# Side-chain changes in a nanobody modelled against a RelE/ParE family toxin

The site on this Capnocytophaga toxin, a RelE/ParE family member from a type II toxin-antitoxin system, posed a problem of mixed chemistry. Hydrophobic side chains lay among charges of both signs, across helices, a strand and a loop, so a binder had to cover nonpolar surface without leaving buried polar groups unpaired. All structures here were computed, and every effect on binding is a prediction drawn from them rather than a measurement.

Target sequence: MDTLKIVWLPQARIQFHEIITYWAEELESVSYVQKIREDVQRVLEILKFSPRIGRTVEDTNEEVRRVTILRNYSIFYKWVEDYHEIQIIAFWDNRNDPNKLDLSY

Starting nanobody: EVQLQESGGGLVQAGGSLRLSCAASGSYFSGKTVGWYRQAPGKQREVVAVINVGGRAFYVDSVKGRFTISRDNAKNTVYLQMNSLKPEDTAVYYCNVLEWLPGEEGEWGKGTLVTVSS

Predicted starting complex, target first:
């Protein structure tokens, strides 16, 4: 059994792009963007072999898990065994209003 | 399918210069932030320079003042002028849109090798 495939669902793709674009322009530099990308990549590589390391998220029937990046961001994901996939549902800035977080994907 | 073709790499002594080019098929870069990435042996591919739709460029700190990214929207092409090259700049250089997400099996070109000798 090879490593699991990473699939970014549409909401997460948009959220990730918005966050990195905001910081590149706000800081007029991509050094922090590169740090975010490096830490995300490191976590995703771990998830490919150990998909259960994330904490289960309440009220998702234990289907959604969460890992934290750089203390400020969370990756919300599902491990979909039938598809051999880790599906990234949200890439979330933990400082945002939690009522706007939608994990029903 | 997108096709990305990087060129302009080579062997150069420290302090030297190279100019990289990257052409993309169709209108792949249109309306998008485009970046140059590099990958040294045993390391992850990292973004080093980006240029947004409006033509503003941003760099990682280690290449600021030495590298200049530019784009030609009519030719769907981006460039990277690299000056004052250092051995630590040795890597395979790739171009792609910045929206390319970590962990995905994406469409990448073959890259262009830059080797900077002491």
């Amino acid at each position: 059994m090879d490593t699991l495939k990473i699939v970014w669902l549409p909401q997460a793709r948009i959220q990730f792009h918005e966050i990195i674009t905001y910081w590149a322009e706000e800081l007029e530099s991509v050094s922090y963007v590169q740090k975010i990308r490096e830490d995300v990549q490191r976590v995703l590589e771990i998830l490919k072999f150990s998909p259960r390391i994330g904490r289960t998220v309440e009220d998702t029937n234990e289907e959604v898990r969460r890992v934290t990046i750089l203390r400020n961001y969370s990756i919300f994901y599902k491990w979909v065994e039938d598809y051999h996939e880790i599906q990234i549902i949200a890439f979330w800035d933990n400082r945002n209003d939690p009522n706007k977080l939608d994990l029903s994907y | 399918e997108v096709q990305l073709q990087e060129s302009g790499g080579g062997l150069v002594q420290a302090g030297g210069s190279l100019r990289l080019s990257c052409a993309a098929s169709g209108s792949y870069f249109s309306g998008k932030t485009v970046g140059w990435y590099r990958q040294a042996p045993g390391k992850q591919r990292e973004v080093v320079a980006v240029i947004n739709v409006g033509g503003r460029a941003f760099y990682v700190d280690s290449v600021k003042g030495r590298f200049t990214i530019s784009r030609d929207n009519a030719k769907n092409t981006v460039y990277l002028q690299m000056n004052s090259l250092k051995p630590e700049d040795t890597a395979v250089y790739y171009c792609n849109v910045l929206e390319w997400l970590p962990g995905e099996e994406g469409e990448w070109g073959k890259g262009t090798l830059v080797t900077v000798s002491s």

Residues are numbered sequentially along each chain, not by an antibody scheme. Each mutant was built from and compared with the baseline, the best design up to that point.

1. Changing R to E at position 56, in CDR2, appeared inconsequential for predicted binding, and the baseline was kept. The salt bridge to target E28 disappeared, and the glutamate found no lasting partner. Binder Y59 also lost its hydrogen bonds to the target, while binder T33 gained one to target E25. Either the salt bridge contributed little or the new contacts offset its loss.

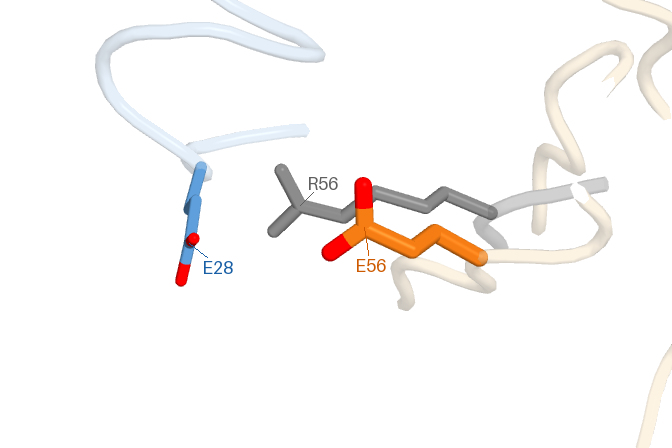
R to E at position 56 near target E28, with the old side chain gray, the new one orange and the target blue. These views use one predicted model apiece and draw its polar contacts as dashes; the description keeps to bonds found in a majority of the models.

2. The mutant with G to P at position 103, in CDR3, was expected to bind more weakly than the baseline. The glycine backbone had hydrogen-bonded to Q41 on a target helix, whereas the mutant could not be placed reliably. Proline restricts the backbone and lacks an amide hydrogen, either of which might have disturbed this loop.

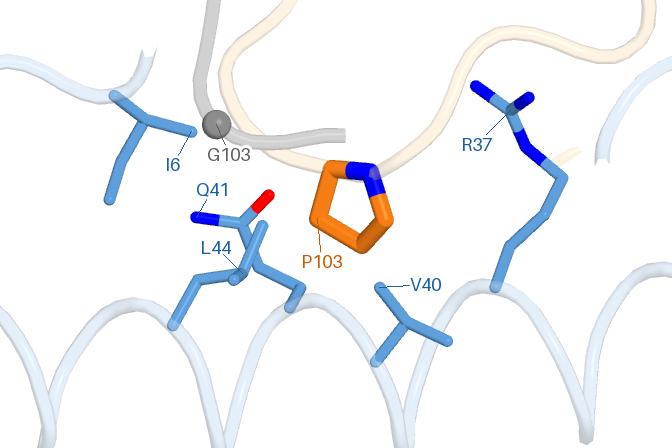
G to P at position 103, laid onto the earlier design's pose, with target I6, R37, V40, Q41 and L44.

3. With G to D at position 103, predicted affinity sank below the baseline. Aspartate keeps the amide hydrogen, yet the binding arrangement was again uncertain. The two substitutions together suggested that the approach to target Q41 relied on glycine's small size or conformational freedom.

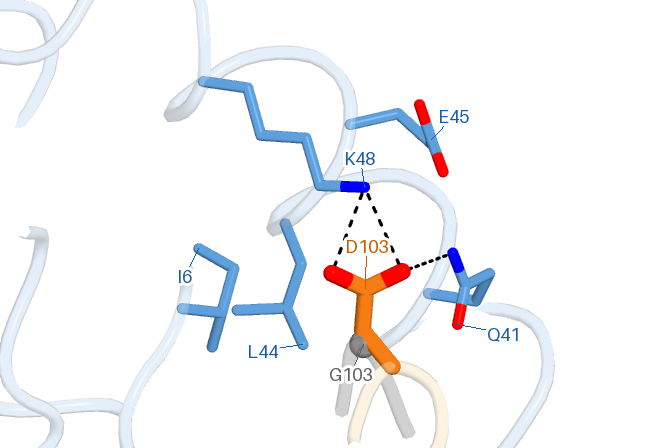
G to D at position 103, with target I6, Q41, L44, E45 and K48.

4. Against the baseline, Y to E at position 59, in CDR2, was computed to be worse. Tyrosine had hydrogen-bonded through its backbone to target S29 and V30, and the mutant had no dependable placement. Since glutamate offers the same backbone groups, the ring may have helped hold them in position.

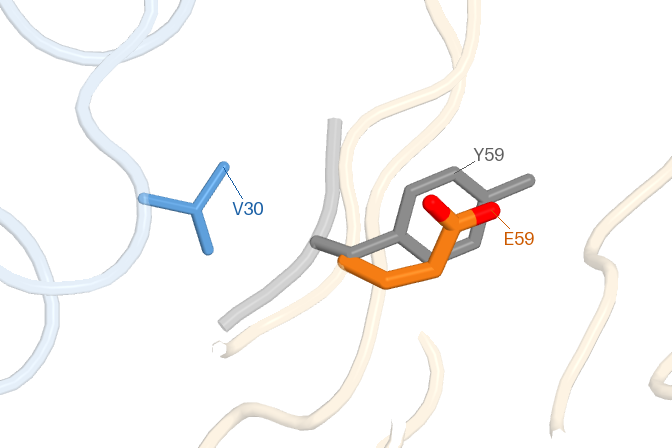
Y to E at position 59, with target V30.

5. Changing N to T at position 52, also in CDR2, appeared detrimental to predicted binding. Asparagine had only grazed target E25, yet with threonine the complex could not be modelled with confidence. So marginal a contact did not explain the result.

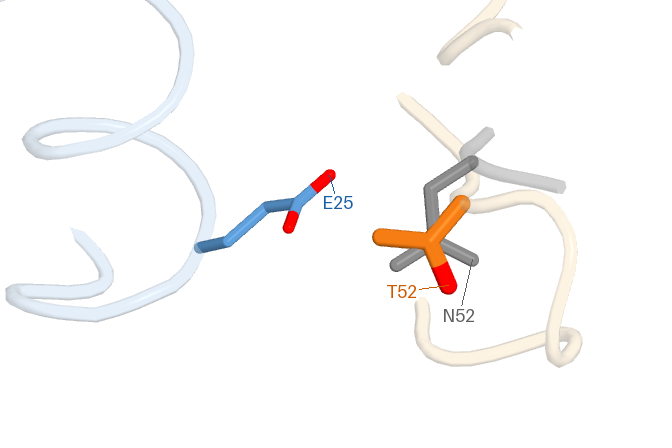
N to T at position 52, with target E25.

6. The mutant with L to A at position 98, in CDR3, was expected to bind more strongly and became the baseline. Leucine had rested against target I20, while alanine merely brushed target R37. Contact with target V30 shifted from binder V50 to binder V47. Removing leucine may have let the nanobody settle differently, although the contacts gave no clear reason for the gain.

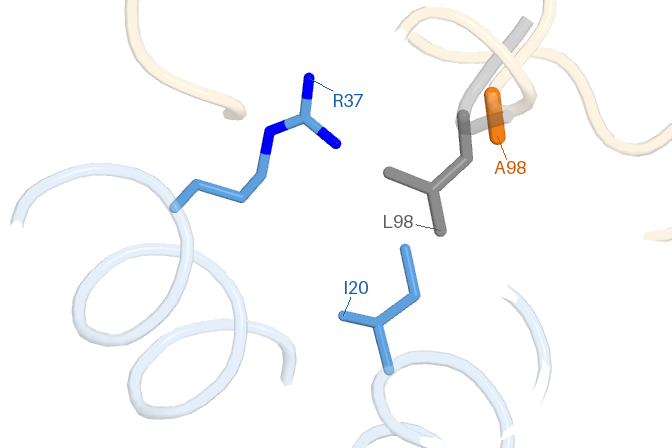
L to A at position 98, with target I20 and R37.

7. With P to E at position 102, in CDR3, predicted affinity fell far below the baseline. Proline had nestled against target F16, R37, V40 and Q41, with a backbone hydrogen bond to target W8. No credible complex emerged for the mutant, plausibly because a flexible, charged side chain suited this partly hydrophobic recess poorly.

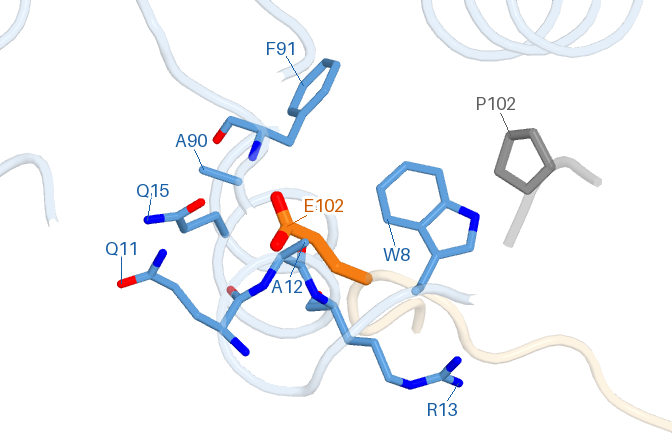
P to E at position 102, laid onto the earlier design's pose, with target residues including W8, R13 and F91.

8. Relative to the baseline, P to N at position 102 was also computed to be far worse. Its placement was unresolved even though asparagine is neutral, so charge alone could not account for both losses. Proline probably supplied a nonpolar surface for target F16 and V40 while also fixing the loop's shape.

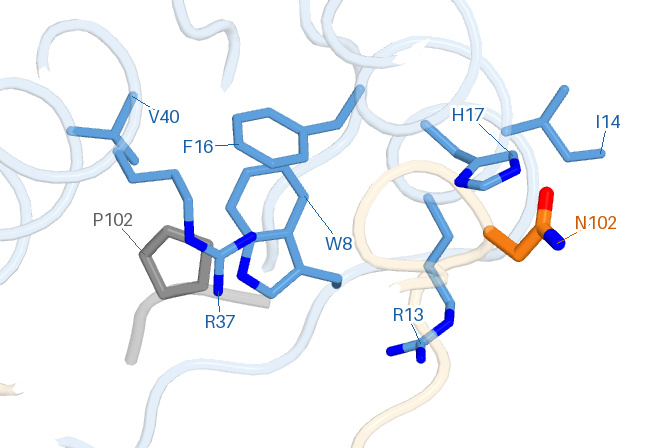
P to N at position 102, laid onto the earlier design's pose, with target residues including W8, F16, R37 and V40.

9. Changing W to E at position 100, in CDR3, appeared severely detrimental to predicted binding. Tryptophan had lain against target R37 and hydrogen-bonded to it through the backbone. Glutamate could in principle pair with arginine, but the mutant adopted no convincing orientation. The broad aromatic surface presumably mattered more than an opposite charge.

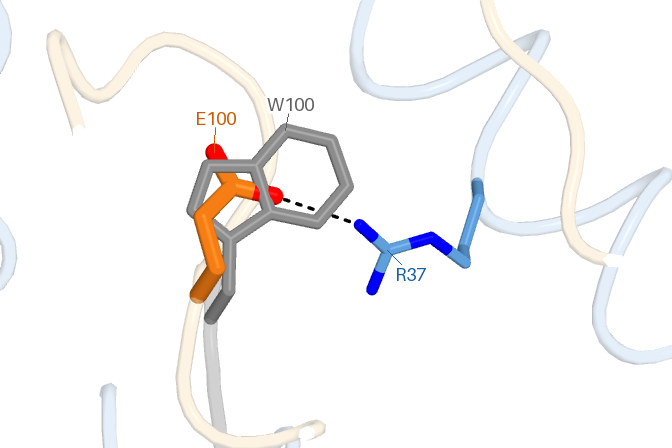
W to E at position 100, with target R37.

10. The mutant with F to I at position 58, in CDR2, was expected to bind much more weakly than the baseline. Phenylalanine had covered target A24, E25 and E28, where a helix runs into a loop. Isoleucine touched these and also target S29 and V30, so lost contacts were not the explanation. A flat ring may have fitted this surface better than a branched chain.

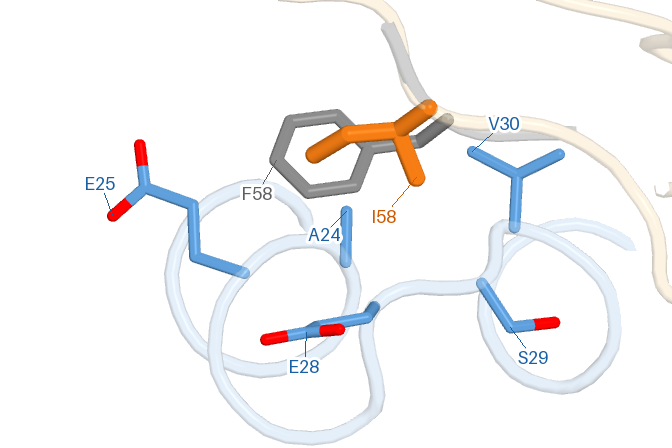
F to I at position 58, with target A24, E25, E28, S29 and V30.

11. With A to E at position 98, predicted affinity rose above the baseline, and the change was carried forward. Where alanine had scarcely reached target R37, glutamate packed against target I20. Leucine had done so too yet fared worse than alanine, so packing alone seemed insufficient. A polar tip may have better suited a neighbourhood that included target H17 and R37.

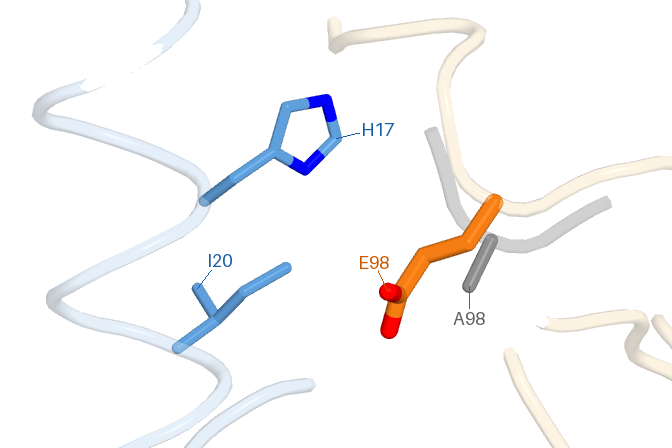
A to E at position 98, with target H17 and I20.

12. Compared with the baseline, Y to L at position 59 was computed to be far worse. Tyrosine's backbone bonds to target S29 and V30 gave way to an ill-defined complex. Neither an acidic nor an aliphatic side chain had substituted for tyrosine, supporting the inference that it shaped this stretch of the binder.

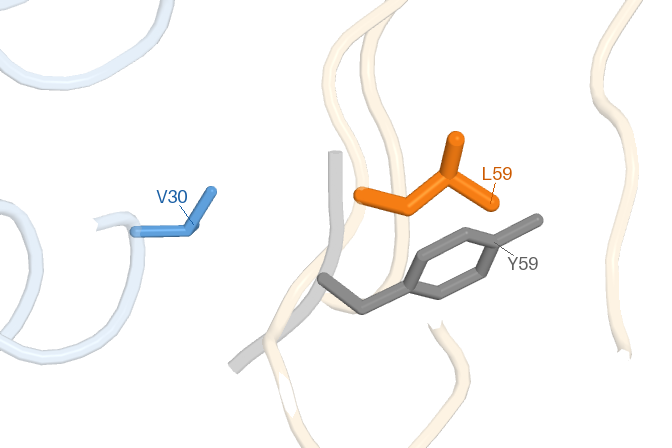
Y to L at position 59, with target V30.

13. Changing L to V at position 101, in CDR3, appeared beneficial to predicted binding, and this mutant became the baseline. Leucine had touched target W8, R13, F16 and H17, whereas valine kept only W8 and R13. Binder E98 now packed against target H17 and hydrogen-bonded to it, although binder E99 lost a backbone bond to target R13. The shorter side chain may have made room for the glutamate.

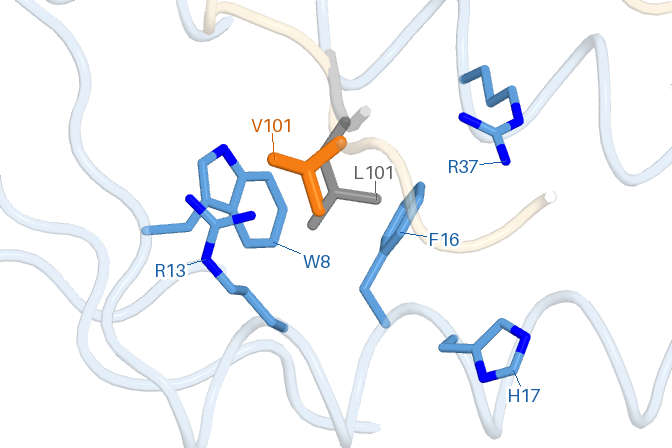
L to V at position 101, with target W8, R13, F16, H17 and R37.

14. The mutant with E to P at position 104, in CDR3, was expected to bind far more weakly than the baseline. Glutamate had formed a salt bridge with target R13, packed against target W8 and hydrogen-bonded to the W8 backbone. Proline sustained none of these contacts. A new salt bridge between binder E98 and target R37 apparently could not compensate for losing this anchor.

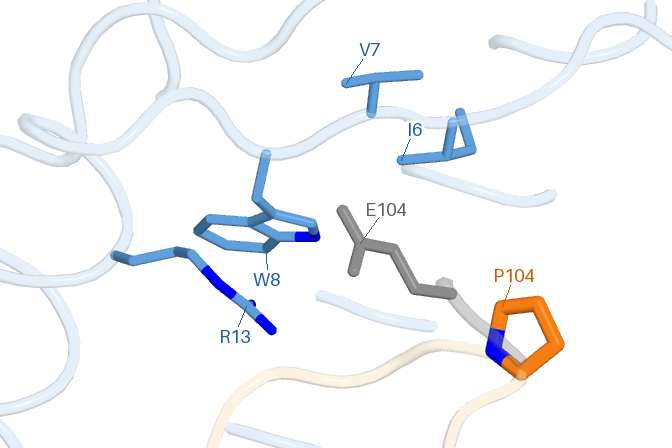
E to P at position 104, with target I6, V7, W8 and R13.

15. With V to T at position 101, predicted affinity dropped far below the baseline. Threonine still touched target W8 but exchanged valine's packing against target R13 for a hydrogen bond. The two residues are similar in shape, so the loss probably reflected the cost of burying a hydroxyl where leucine and valine had offered only hydrocarbon.

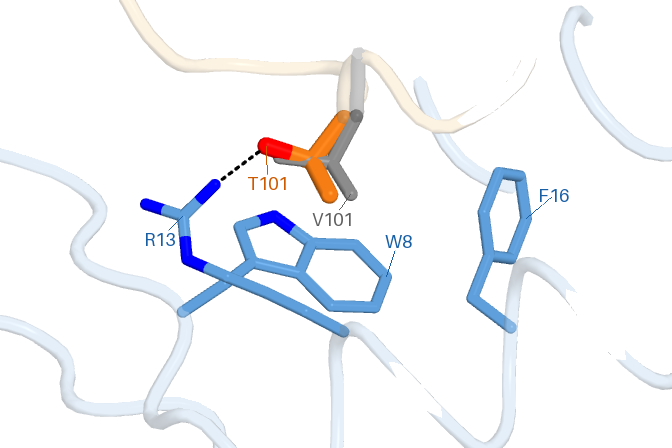
V to T at position 101, with target W8, R13 and F16.

16. Set against the baseline, G to L at position 103 was computed to be far worse. The backbone bond to target Q41 vanished, and leucine made no persistent contact. Binder E98 gained a salt bridge to target R37 but lost its hydrogen bond to target H17. Added bulk seemed to have displaced the loop, consistent with the proline and aspartate results.

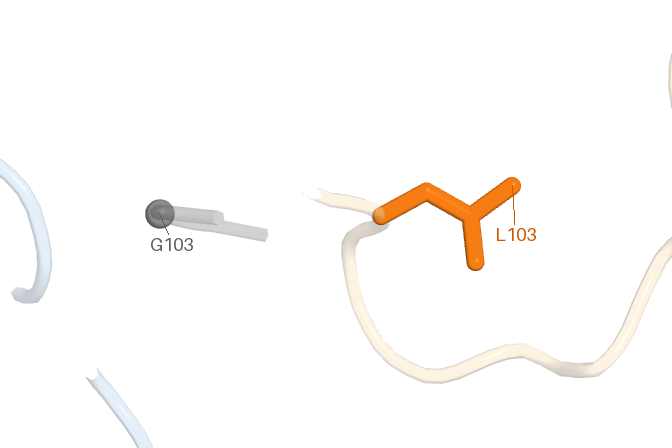
G to L at position 103, with the old binder laid onto the new pose and no target residue close enough to be drawn.

The best design overall was mutant 13, which differed from the start by L to E at position 98 and L to V at position 101. It was predicted to bind far better than the starting nanobody, through a confidently modelled interface.

Final nanobody: EVQLQESGGGLVQAGGSLRLSCAASGSYFSGKTVGWYRQAPGKQREVVAVINVGGRAFYVDSVKGRFTISRDNAKNTVYLQMNSLKPEDTAVYYCNVEEWVPGEEGEWGKGTLVTVSS

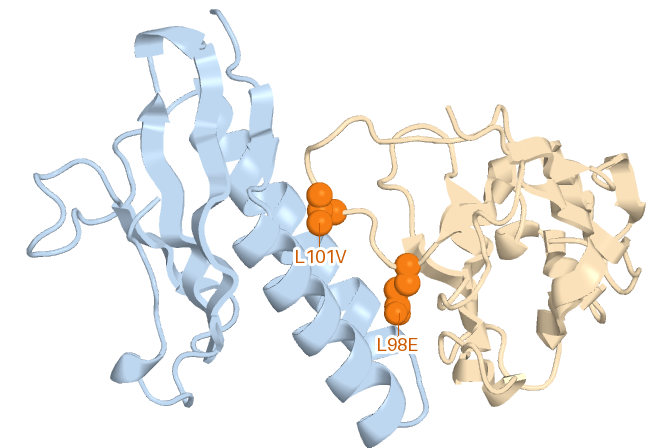
The final complex, with the target pale blue, the binder pale orange and the side chains that differ from the start as orange spheres.

The predictions favored a closely fitted CDR3. At binder position 98 they preferred glutamate, which in the final model packed against target I20 and hydrogen-bonded to target H17 and T21. They favored tryptophan at 100 against target R37, a compact nonpolar valine at 101 beside target W8 and R13, and proline at 102 against target F16 and V40. Glycine at 103 allowed the backbone bond to target Q41, and glutamate at 104 paired with target R13.

In CDR2 the predictions favored the aromatic F58 and Y59 along the target's A24 to V30 stretch, together with N52, while position 56 tolerated charge reversal. Framework residues, including binder D61 at target S29 and S31, also made contacts but were not varied. The changes to avoid, on this computed evidence, were replacing the aromatics at 58, 59 or 100, introducing polar side chains at 101 or 102, enlarging 103, and placing proline at 104.